Fitting a helical minibinder to the archaeal UPF0201 protein A3K60_05260

A binder at this site on the archaeal UPF0201 protein A3K60_05260 had to cover small hydrophobic side chains while accommodating the polar groups among them. The target's helices presented valines beside lysines and a glutamine, and its loops offered an alanine and a leucine amid hydroxyls and exposed backbone. Burying nonpolar surface is generally favorable, but a polar group removed from water usually needs a new hydrogen-bond partner.

Target sequence: MLIVRLSARCYPTESKDKVEKAIRSIFPNVKFEGDDPIHGTSSSIEMFSELLKRQRIRNAARAVLRRGTINRTTVFKLNKQVAAVGKISFSQESHALGDIEVAFESDDIDALIESVAPDTRRIDAS

Starting sequence of the 80-residue minibinder: DLERLRRRFDRLLRRIDRGDESGEALIRDFEEFLERAREVSDEDYEYAVNAANRLVERFARRFPELADEAQDAALRFFFG

The predicted pose of the binder on its target:
Amino acid sequence: MLIVRLSARCYPTESKDKVEKAIRSIFPNVKFEGDDPIHGTSSSIEMFSELLKRQRIRNAARAVLRRGTINRTTVFKLNKQVAAVGKISFSQESHALGDIEVAFESDDIDALIESVAPDTRRIDAS
Amino acid sequence: DLERLRRRFDRLLRRIDRGDESGEALIRDFEEFLERAREVSDEDYEYAVNAANRLVERFARRFPELADEAQDAALRFFFG
């Protein structure tokens, strides 16, 4: 069972609709609650996984997801502004313009990480 | 183009660090930087985002009384 939880600040000078649209470019089925911070939940990571593949960042993502893992949860940050153009950019530190905070919770976190960010060097065809 | 934006970033960052100009002049030039950043391609967008973040953080450190104004300008530019 997979649960995605996320949150993002929506500053007074920001349009909530635009922030939500940026998040939906990565998590299109997210259900939002609140205004600031905006909270979101989803049970799907299909677009997130597809974007990692398209951007050729699955090995980098694997490292980020492993580093953020505690028990059955992995936590990480995404750049909120870059999400507006449908791209994933991992952040290690909080940025002045805000981030998207994301948590994946799974009964088998190792299997989840292998499904979205397999080691592409082990998948090599001859 | 991206090289012109990089040069603008470097110059503005150094001017903020030196602190020998008025904060109002630096805010105006930061807003100009953001307008020039609008001209980059989607491929270079992440650079523009990261540069804006760094400039806001540097403003907050060197000109704490203008930190909110710099942040608001960038927030409004990206999601206003």
């Amino acid at each position: 069972m997979l649960i995605v939880r996320l949150s993002a600040r929506c500053y007074p000078t920001e349009s909530k609709d635009k922030v939500e649209k940026a998040i939906r470019s990565i998590f299109p089925n997210v259900k939002f609650e609140g205004d600031d911070p905006i909270h979101g939940t989803s049970s799907s990571i299909e677009m997130f996984s597809e974007l990692l593949k398209r951007q050729r960042i699955r090995n980098a993502a694997r490292a980020v997801l492993r580093r953020g893992t505690i028990n059955r949860t992995t936590v990480f940050k995404l750049n909120k502004q870059v999400a507006a153009v449908g791209k994933i950019s991992f952040s290690q530190e909080s940025h002045a313009l805000g981030d998207i905070e994301v948590a994946f919770e799974s009964d088998d976190i190792d299997a989840l990480i292998e499904s979205v960010a397999p080691d592409t060097r082990r998948i090599d065809a001859s | 183009d991206l090289e012109r934006l990089r040069r603008r970033f470097d110059r503005l960052l150094r001017r903020i660090d030196r602190g020998d100009e008025s904060g109002e002049a630096l805010i105006r030039d930061f807003e100009e930087f953001l307008e020039r950043a609008r001209e980059v391609s989607d491929e270079d967008y992440e650079y523009a985002v990261n540069a804006a973040n760094r400039l806001v953080e540097r403003f907050a450190r060197r000109f704490p009384e203008l930190a909110d104004e710099a942040q608001d300008a960038a927030l409004r530019f990206f999601f206003g």

All structures and binding effects described here were computed, and none was measured.

The starting binder met the target with its third and fourth helices. Helix 3 ran from the target's Val82 and Val85 to the loop carrying His95, Ala96 and Leu97. Helix 4 also reached Leu97, then continued past the target's Tyr11 and Thr13 toward Lys18. Each variant was made from, and compared with, the best design up to that point, called the reference. At first this was the starting design.

The first variant combined E35R and Q71K. The binder's Glu35, in helix 2, had no lasting contact with the target, while Gln71, in helix 4, hydrogen-bonded to the backbone of target Ala96. Predicted binding stayed about the same, and the reference was kept. Arg35 found no partner, and Lys71 preserved the bond while also lying against target Tyr11. Elsewhere, the backbone of binder Asp42 gained a bond to target Lys87, but binder Asn53 lost its bonds to the backbone of target Ala96 and Leu97, and binder Val56 left Ala96. These gains and losses may have cancelled.

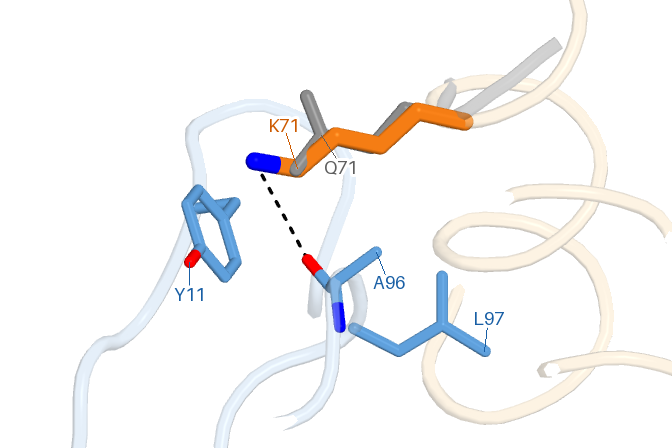
Q71K is shown with target Tyr11, Ala96 and Leu97, with the old side chain in gray, the new one in orange and the target's residues in blue. These views use one predicted model apiece and draw its polar contacts as dashes; the text goes by what most predictions agree on, which may be fewer bonds.

Next came E21A with R76K. The binder's Glu21 lay in a loop off the interface, and Arg76, in helix 4, only grazed target Thr13. This variant was predicted to bind about as well as the reference and was not carried forward. Ala21 remained off the interface, and Lys76 offered the same positive charge and the same faint contact.

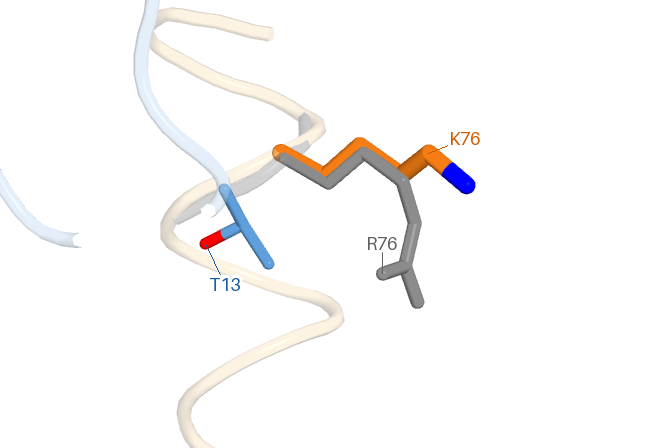
R76K is shown beside target Thr13.

Y45F and A60Q both altered helix 3, where Tyr45 rested against target Val82 and Val85 and Ala60 had no regular partner on the target. The pair was predicted to bind better and became the new reference. Phe45 kept the contact with Val85 but not with Val82, and Gln60 just reached target Ala96. Removing the tyrosine hydroxyl may have suited the nonpolar valine surface, or the longer glutamine may have helped at the loop. Neither change was tried alone, so the credit could not be assigned.

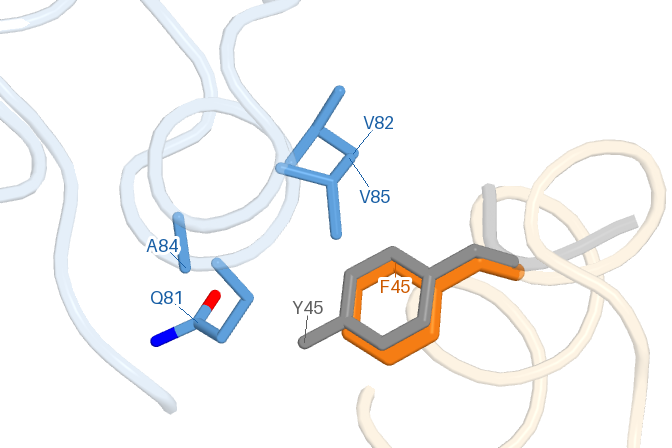
Y45F is shown with target Gln81, Val82, Ala84 and Val85.

On this reference, R76K was made by itself, replacing the arginine that brushed target Thr13. There was little difference in predicted binding, so Arg76 stayed. Lysine touched the threonine just as lightly, suggesting that arginine's guanidinium group contributed nothing special there.

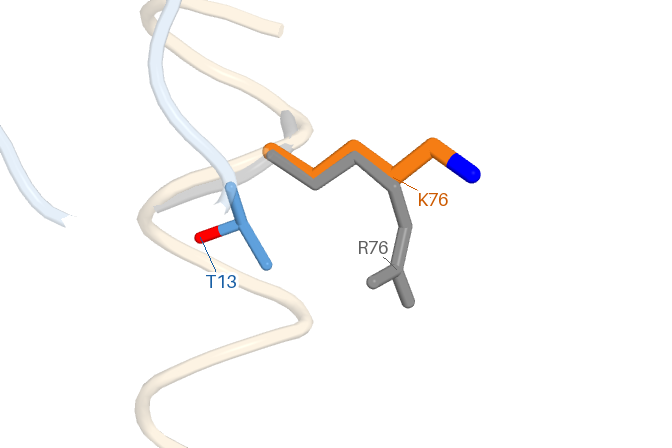
R76K appears next to target Thr13.

G80Q added a side chain to the binder's C-terminal residue, whose backbone hydrogen-bonded to target Lys18. The variant was predicted to bind far worse and was dropped. Gln80 still made that bond, so the contacts did not explain the loss. Glycine takes up little room and adopts backbone angles that are costly for other residues, and either property might have mattered.

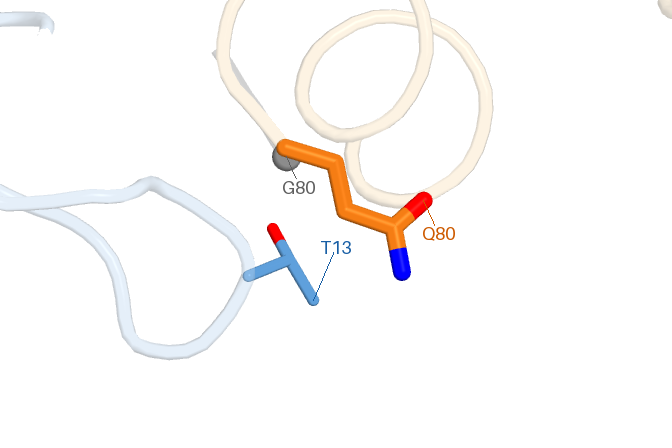
G80Q is shown with target Thr13.

F79L changed the neighboring position, at the end of helix 4. The ring of Phe79 lay among target Glu14, Lys18, Val19, Ala22, Lys80, Gln81 and Ala84, and its backbone bonded to that of target Ser15. With leucine the design was predicted to bind better, and it became the reference, now carrying Y45F, A60Q and F79L. Leu79 retained the Ser15 bond and the contacts with Glu14, Lys18, Lys80 and Gln81, but gave up Val19, Ala22 and Ala84. Long polar side chains have carbon stems that can line a hydrophobic pocket, and leucine may have settled among these with less crowding than a rigid ring. Touching more of the target had not meant a better fit.

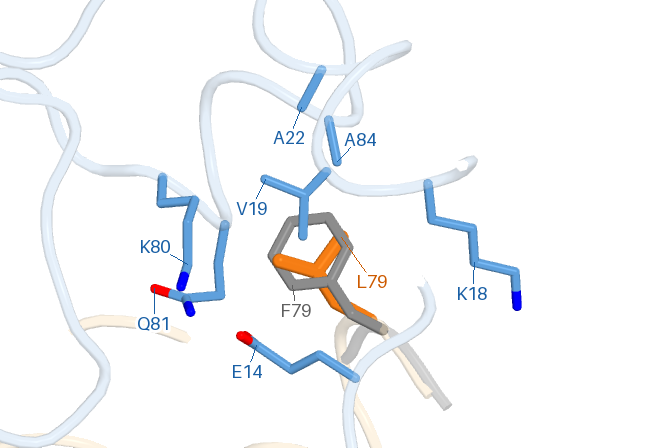
F79L is shown among target Glu14, Lys18, Val19, Ala22, Lys80, Gln81 and Ala84.

E21A was then paired with A67G. Neither the binder's loop residue Glu21 nor Ala67 in helix 4 engaged the target. Predicted binding was essentially unchanged, and the reference stood. The new residues were also out of contact. Glycine tends to destabilize a helix, but no such cost was evident in this comparison.

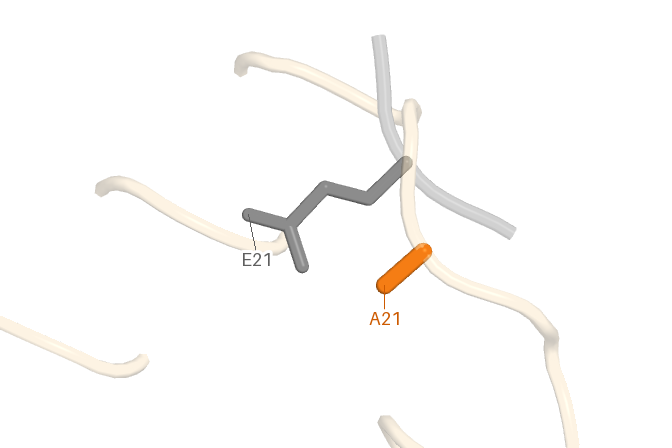
E21A is shown with no target residue near enough to draw.

Another variant joined Q71K and R76K in helix 4. Gln71 bonded to the backbone of target Ala96, and in the current reference Arg76 sat against target Thr13. The variant came out level with the reference in predicted binding and was set aside. Lys71 again kept the bond and reached target Tyr11, while Lys76 made only slight contact with Thr13. Both differences may have been too small to matter.

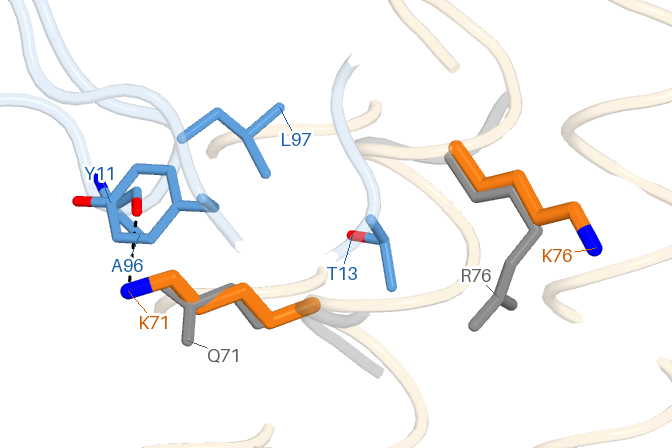
Q71K and R76K are shown with target Tyr11, Thr13, Ala96 and Leu97.

V49T exchanged a methyl group for a hydroxyl in helix 3, where Val49 nestled against target Gln81 and Val82. Binding was predicted to be much worse, and valine was retained. The variant could not be placed reliably on the target, so its contacts were unknown. Because threonine and valine have nearly the same shape, polarity was the likely cause: the hydroxyl would probably have had to shed water without gaining a good partner.

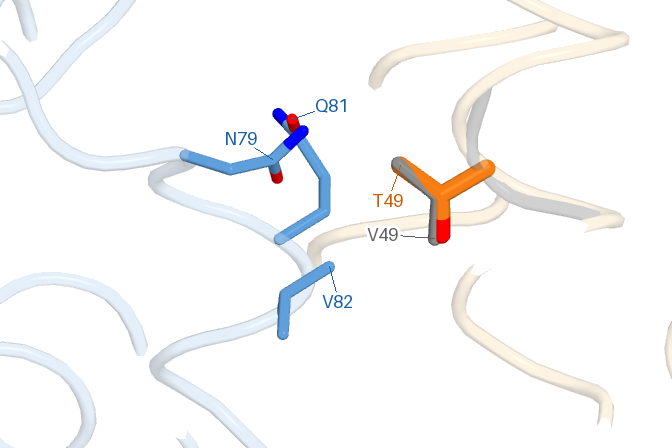
V49T is laid onto the reference's pose, with target Asn79, Gln81 and Val82.

R76K was next tried alone on the Leu79 reference, in which the arginine leaned on target Thr13. The two designs were predicted to bind similarly, and the change was not adopted. Lysine loosened the contact, which suggested that close packing at this spot was worth little.

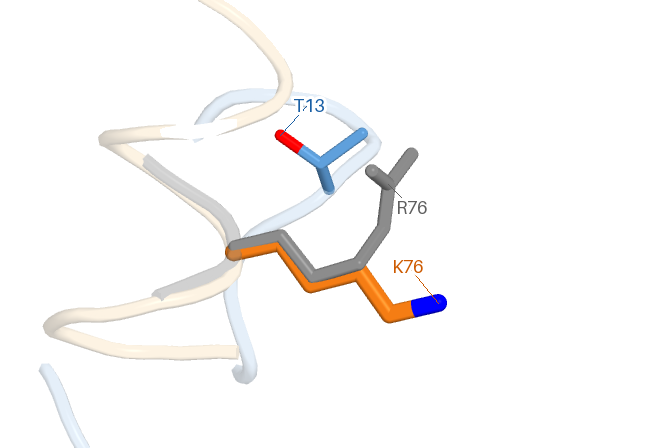
The R76K change is drawn with target Thr13.

Q71K was then combined with D72A. These adjacent helix 4 residues faced different target loops, with Gln71 bonding to the Ala96 backbone and Asp72 lying against Thr13. Predicted binding hardly moved, leaving the reference in place. Lys71 held its bond and added target Tyr11, Ala72 bonded to Thr13 through its own backbone, and binder Val56 lost touch with Ala96. The aspartate side chain appeared dispensable, at least alongside Lys71.

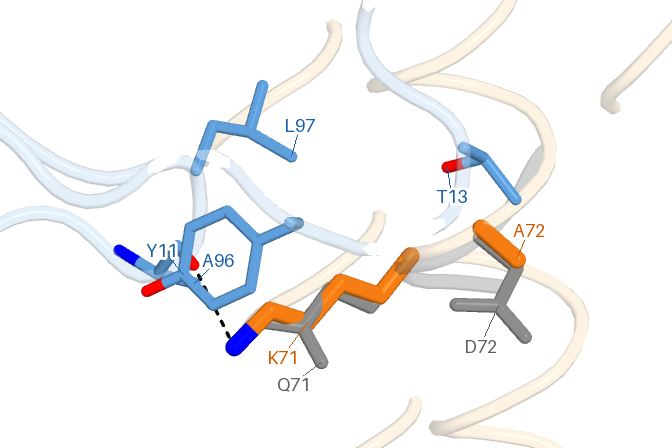
Q71K and D72A are shown with target Tyr11, Thr13, Ala96 and Leu97.

F9Y was made together with R76K. The binder's Phe9, in helix 1, had no persistent target contact, while Arg76 rested on target Thr13. This combination was predicted to bind far worse and was discarded. No dependable arrangement of the complex emerged. Since R76K alone had been neutral on the same reference, F9Y was the likelier cause. Its hydroxyl may have disturbed the packing between the binder's own helices, which holds the binding surface in shape.

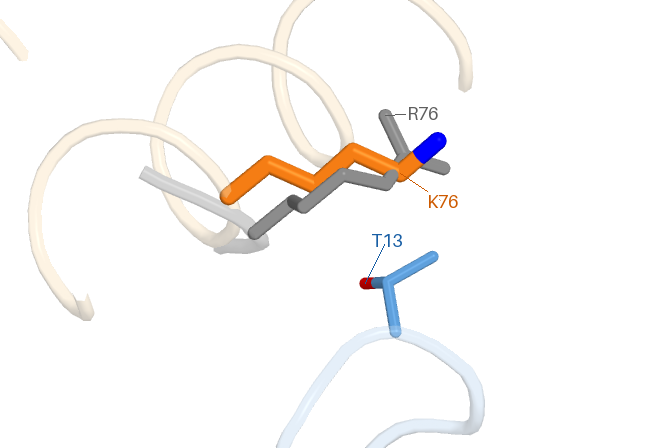
R76K is shown near target Thr13, with the variant laid onto the reference's pose.

F45L and L79A shrank two hydrophobic side chains of the binder. Phe45 covered target Val85, while Leu79 sat among target Glu14, Lys18, Lys80 and Gln81 and shared a backbone bond with Ser15. The prediction was for much worse binding, so neither change was kept. Leu45 still met Val85, but Ala79 touched only Glu14 and lost the Ser15 bond. Alanine was probably too short for a pocket that suited leucine better than phenylalanine, although a cost from F45L could not be excluded.

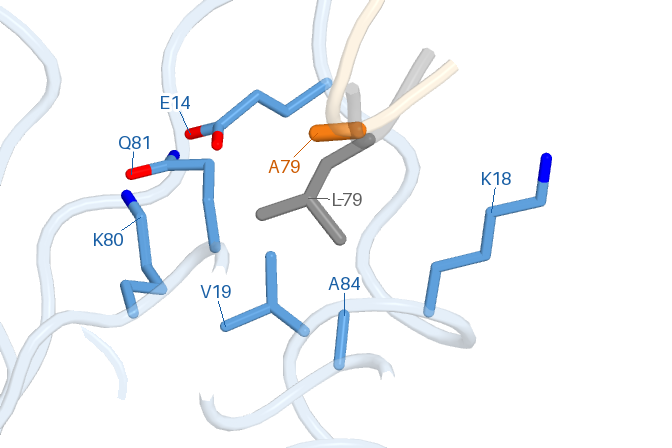
L79A is shown among target Glu14, Lys18, Val19, Lys80, Gln81 and Ala84.

E21A by itself removed a negative charge from a binder loop position outside the interface. It made no appreciable difference to predicted binding, and Glu21 remained. Alanine did not engage the target either, consistent with the earlier variants that included it.

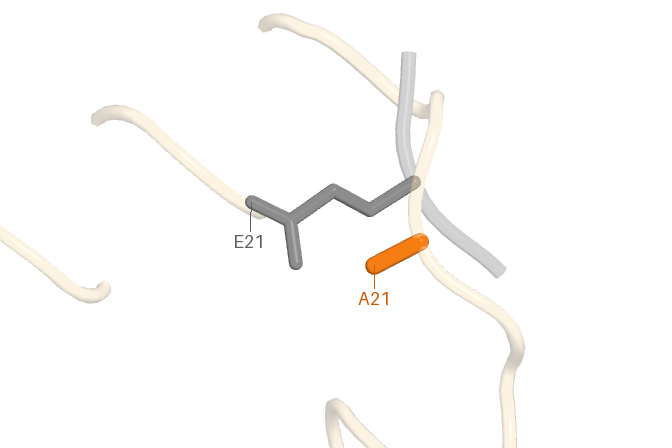
E21A is drawn alone, with no target residue close by.

A25E added a negative charge in helix 2, where Ala25 had no regular contact with the target. The variant was predicted to bind much like the reference, which was retained. Glu25 acquired no target partner and presumably remained exposed to water.

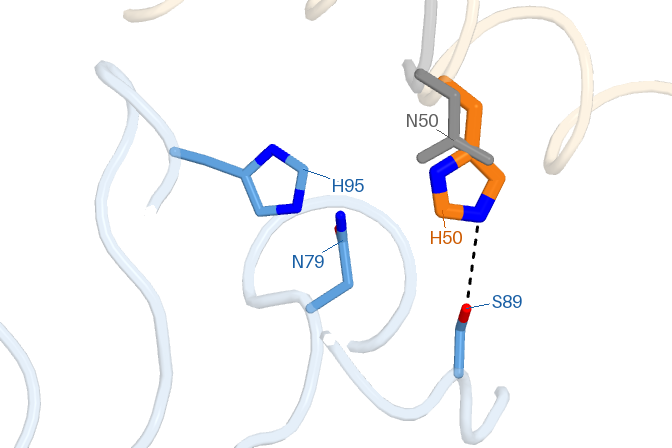
A25E is shown with no target residue within drawing distance.

N50H and A74I enlarged a residue on each contacting helix. The binder's Asn50 skimmed target Asn79 and His95, and Ala74 lay against target Leu97. Together the changes were predicted to make binding far worse, and they were rejected. His50 formed a hydrogen bond to target Ser89, Ile74 stayed on Leu97, and binder Leu79 gained target Val19 and Ala84. However, binder Asn53 lost its contact with His95 and its bonds to the backbone of target Ala96 and Leu97. Extra bulk at either position may have shifted the binder against this loop. The lost bonds were unlikely to be the whole explanation, because the first variant had lost them without penalty.

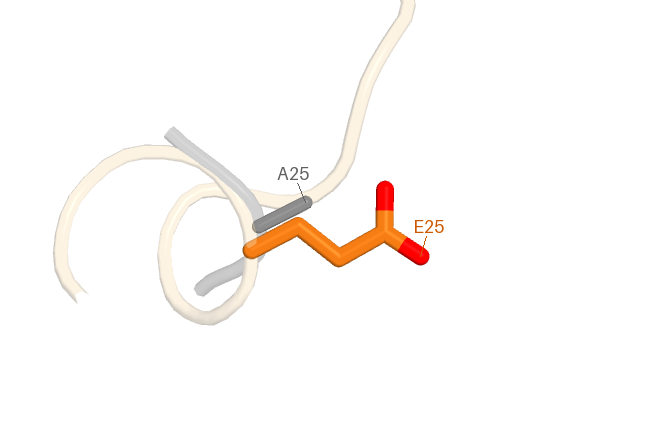
N50H is shown with target Asn79, Ser89 and His95.

E57F put an aromatic ring in helix 3 in place of a glutamate that rested against target Ala96. Predicted binding was much worse, and Glu57 stayed. The binder's position on the target became too uncertain for contacts to be read. A flexible, charged side chain can lay its stem on a loop while keeping its tip in water, and the rigid ring may have had no comparable fit.

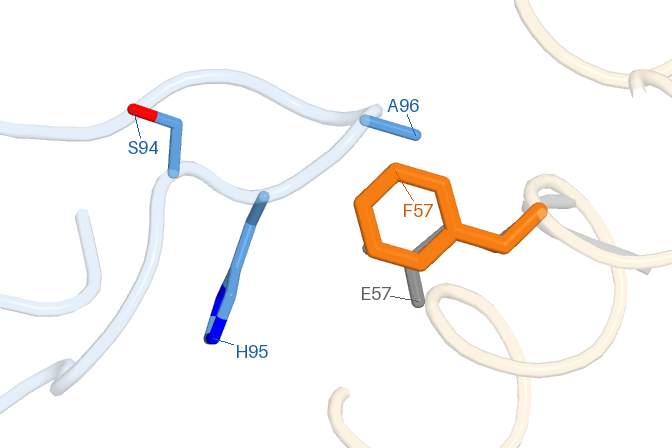
E57F is laid onto the reference's pose, with target Ser94, His95 and Ala96.

G80A added just a methyl group to the binder's terminal glycine, whose backbone bonded to target Lys18. This variant was predicted to bind far worse and was not kept. Ala80 made no lasting contact with the target. Since glutamine had kept the Lys18 bond and also fared badly, the shared problem was more plausibly the loss of glycine's small size or backbone freedom.

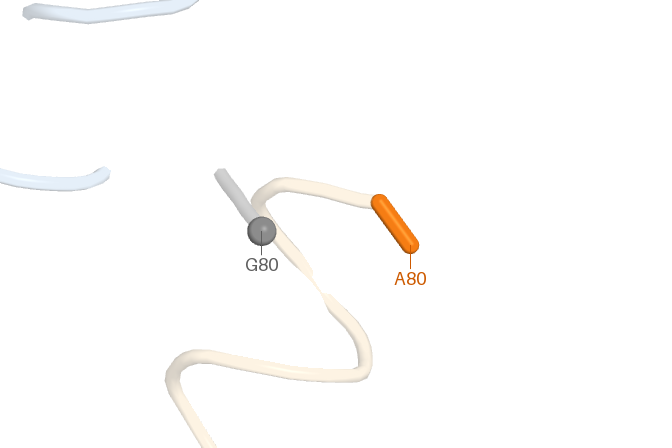
G80A is shown with the reference binder laid onto the variant's pose and no target residue near enough to draw.

E46N and V56F were made together in helix 3. Glu46 lay against target Val82 and hydrogen-bonded to target Ser89, while Val56 touched target Ala96. Much worse binding was predicted, and the reference was unchanged. Asn46 lost the hydrogen bond and only brushed Val82 and Ser89. Phe56 reached target Leu97 as well as Ala96, and binder Leu79 gained target Val19, but binder Asn53 lost its bonds to the loop backbone. The shorter, uncharged asparagine, crowding by the new ring, or both could have been responsible.

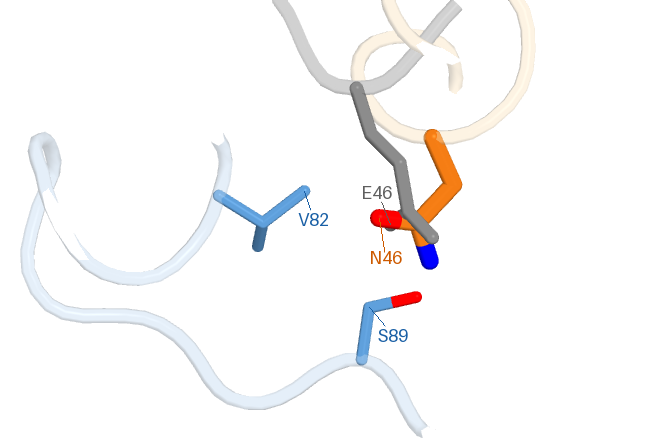
E46N is shown with target Val82 and Ser89.

The best design overall carried Y45F, A60Q and F79L. It was predicted to bind far better than the starting design, and its interface was modelled with confidence.

Final sequence: DLERLRRRFDRLLRRIDRGDESGEALIRDFEEFLERAREVSDEDFEYAVNAANRLVERFQRRFPELADEAQDAALRFFLG

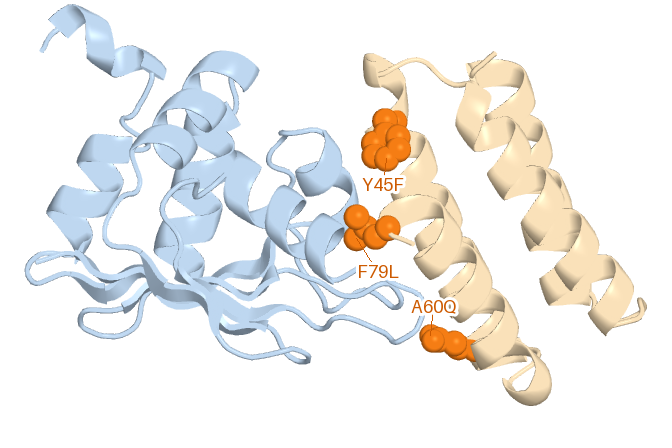
The whole final complex is shown with the target in pale blue, the binder in pale orange and the side chains that differ from the start as orange spheres.

On binder helix 3, the predictions favored nonpolar side chains over the target's valines: Val49 against Gln81 and Val82, and Phe45, introduced together with Gln60, against Val85. Binder Glu46 supplied a long polar side chain that reached target Ser89. The target loop from His95 to Leu97 was met by binder Asn53 and Gln71, which bonded to its backbone, and by binder Val56, Glu57, Ala74, Leu75 and Phe78, which fitted around it. Asn53, Leu75 and Phe78 were never varied, so their value was inferred from contacts alone. At the end of helix 4, the predictions favored a medium-sized hydrophobic residue, Leu79, followed by a terminal glycine.

The changes to avoid, by the same predictions, were a hydroxyl at binder position 49, an aromatic ring at 57 and a side chain at 80. Paired changes also cast doubt on extra bulk at 50, 56 or 74, on shortening Phe45, Glu46 or Leu79, and on tyrosine at 9. Positions 21, 25, 35, 67, 71, 72 and 76 tolerated the substitutions tried but offered no gain. Overall, the predictions favored side chains matched in size and polarity to their part of the target over those that simply reached more of it.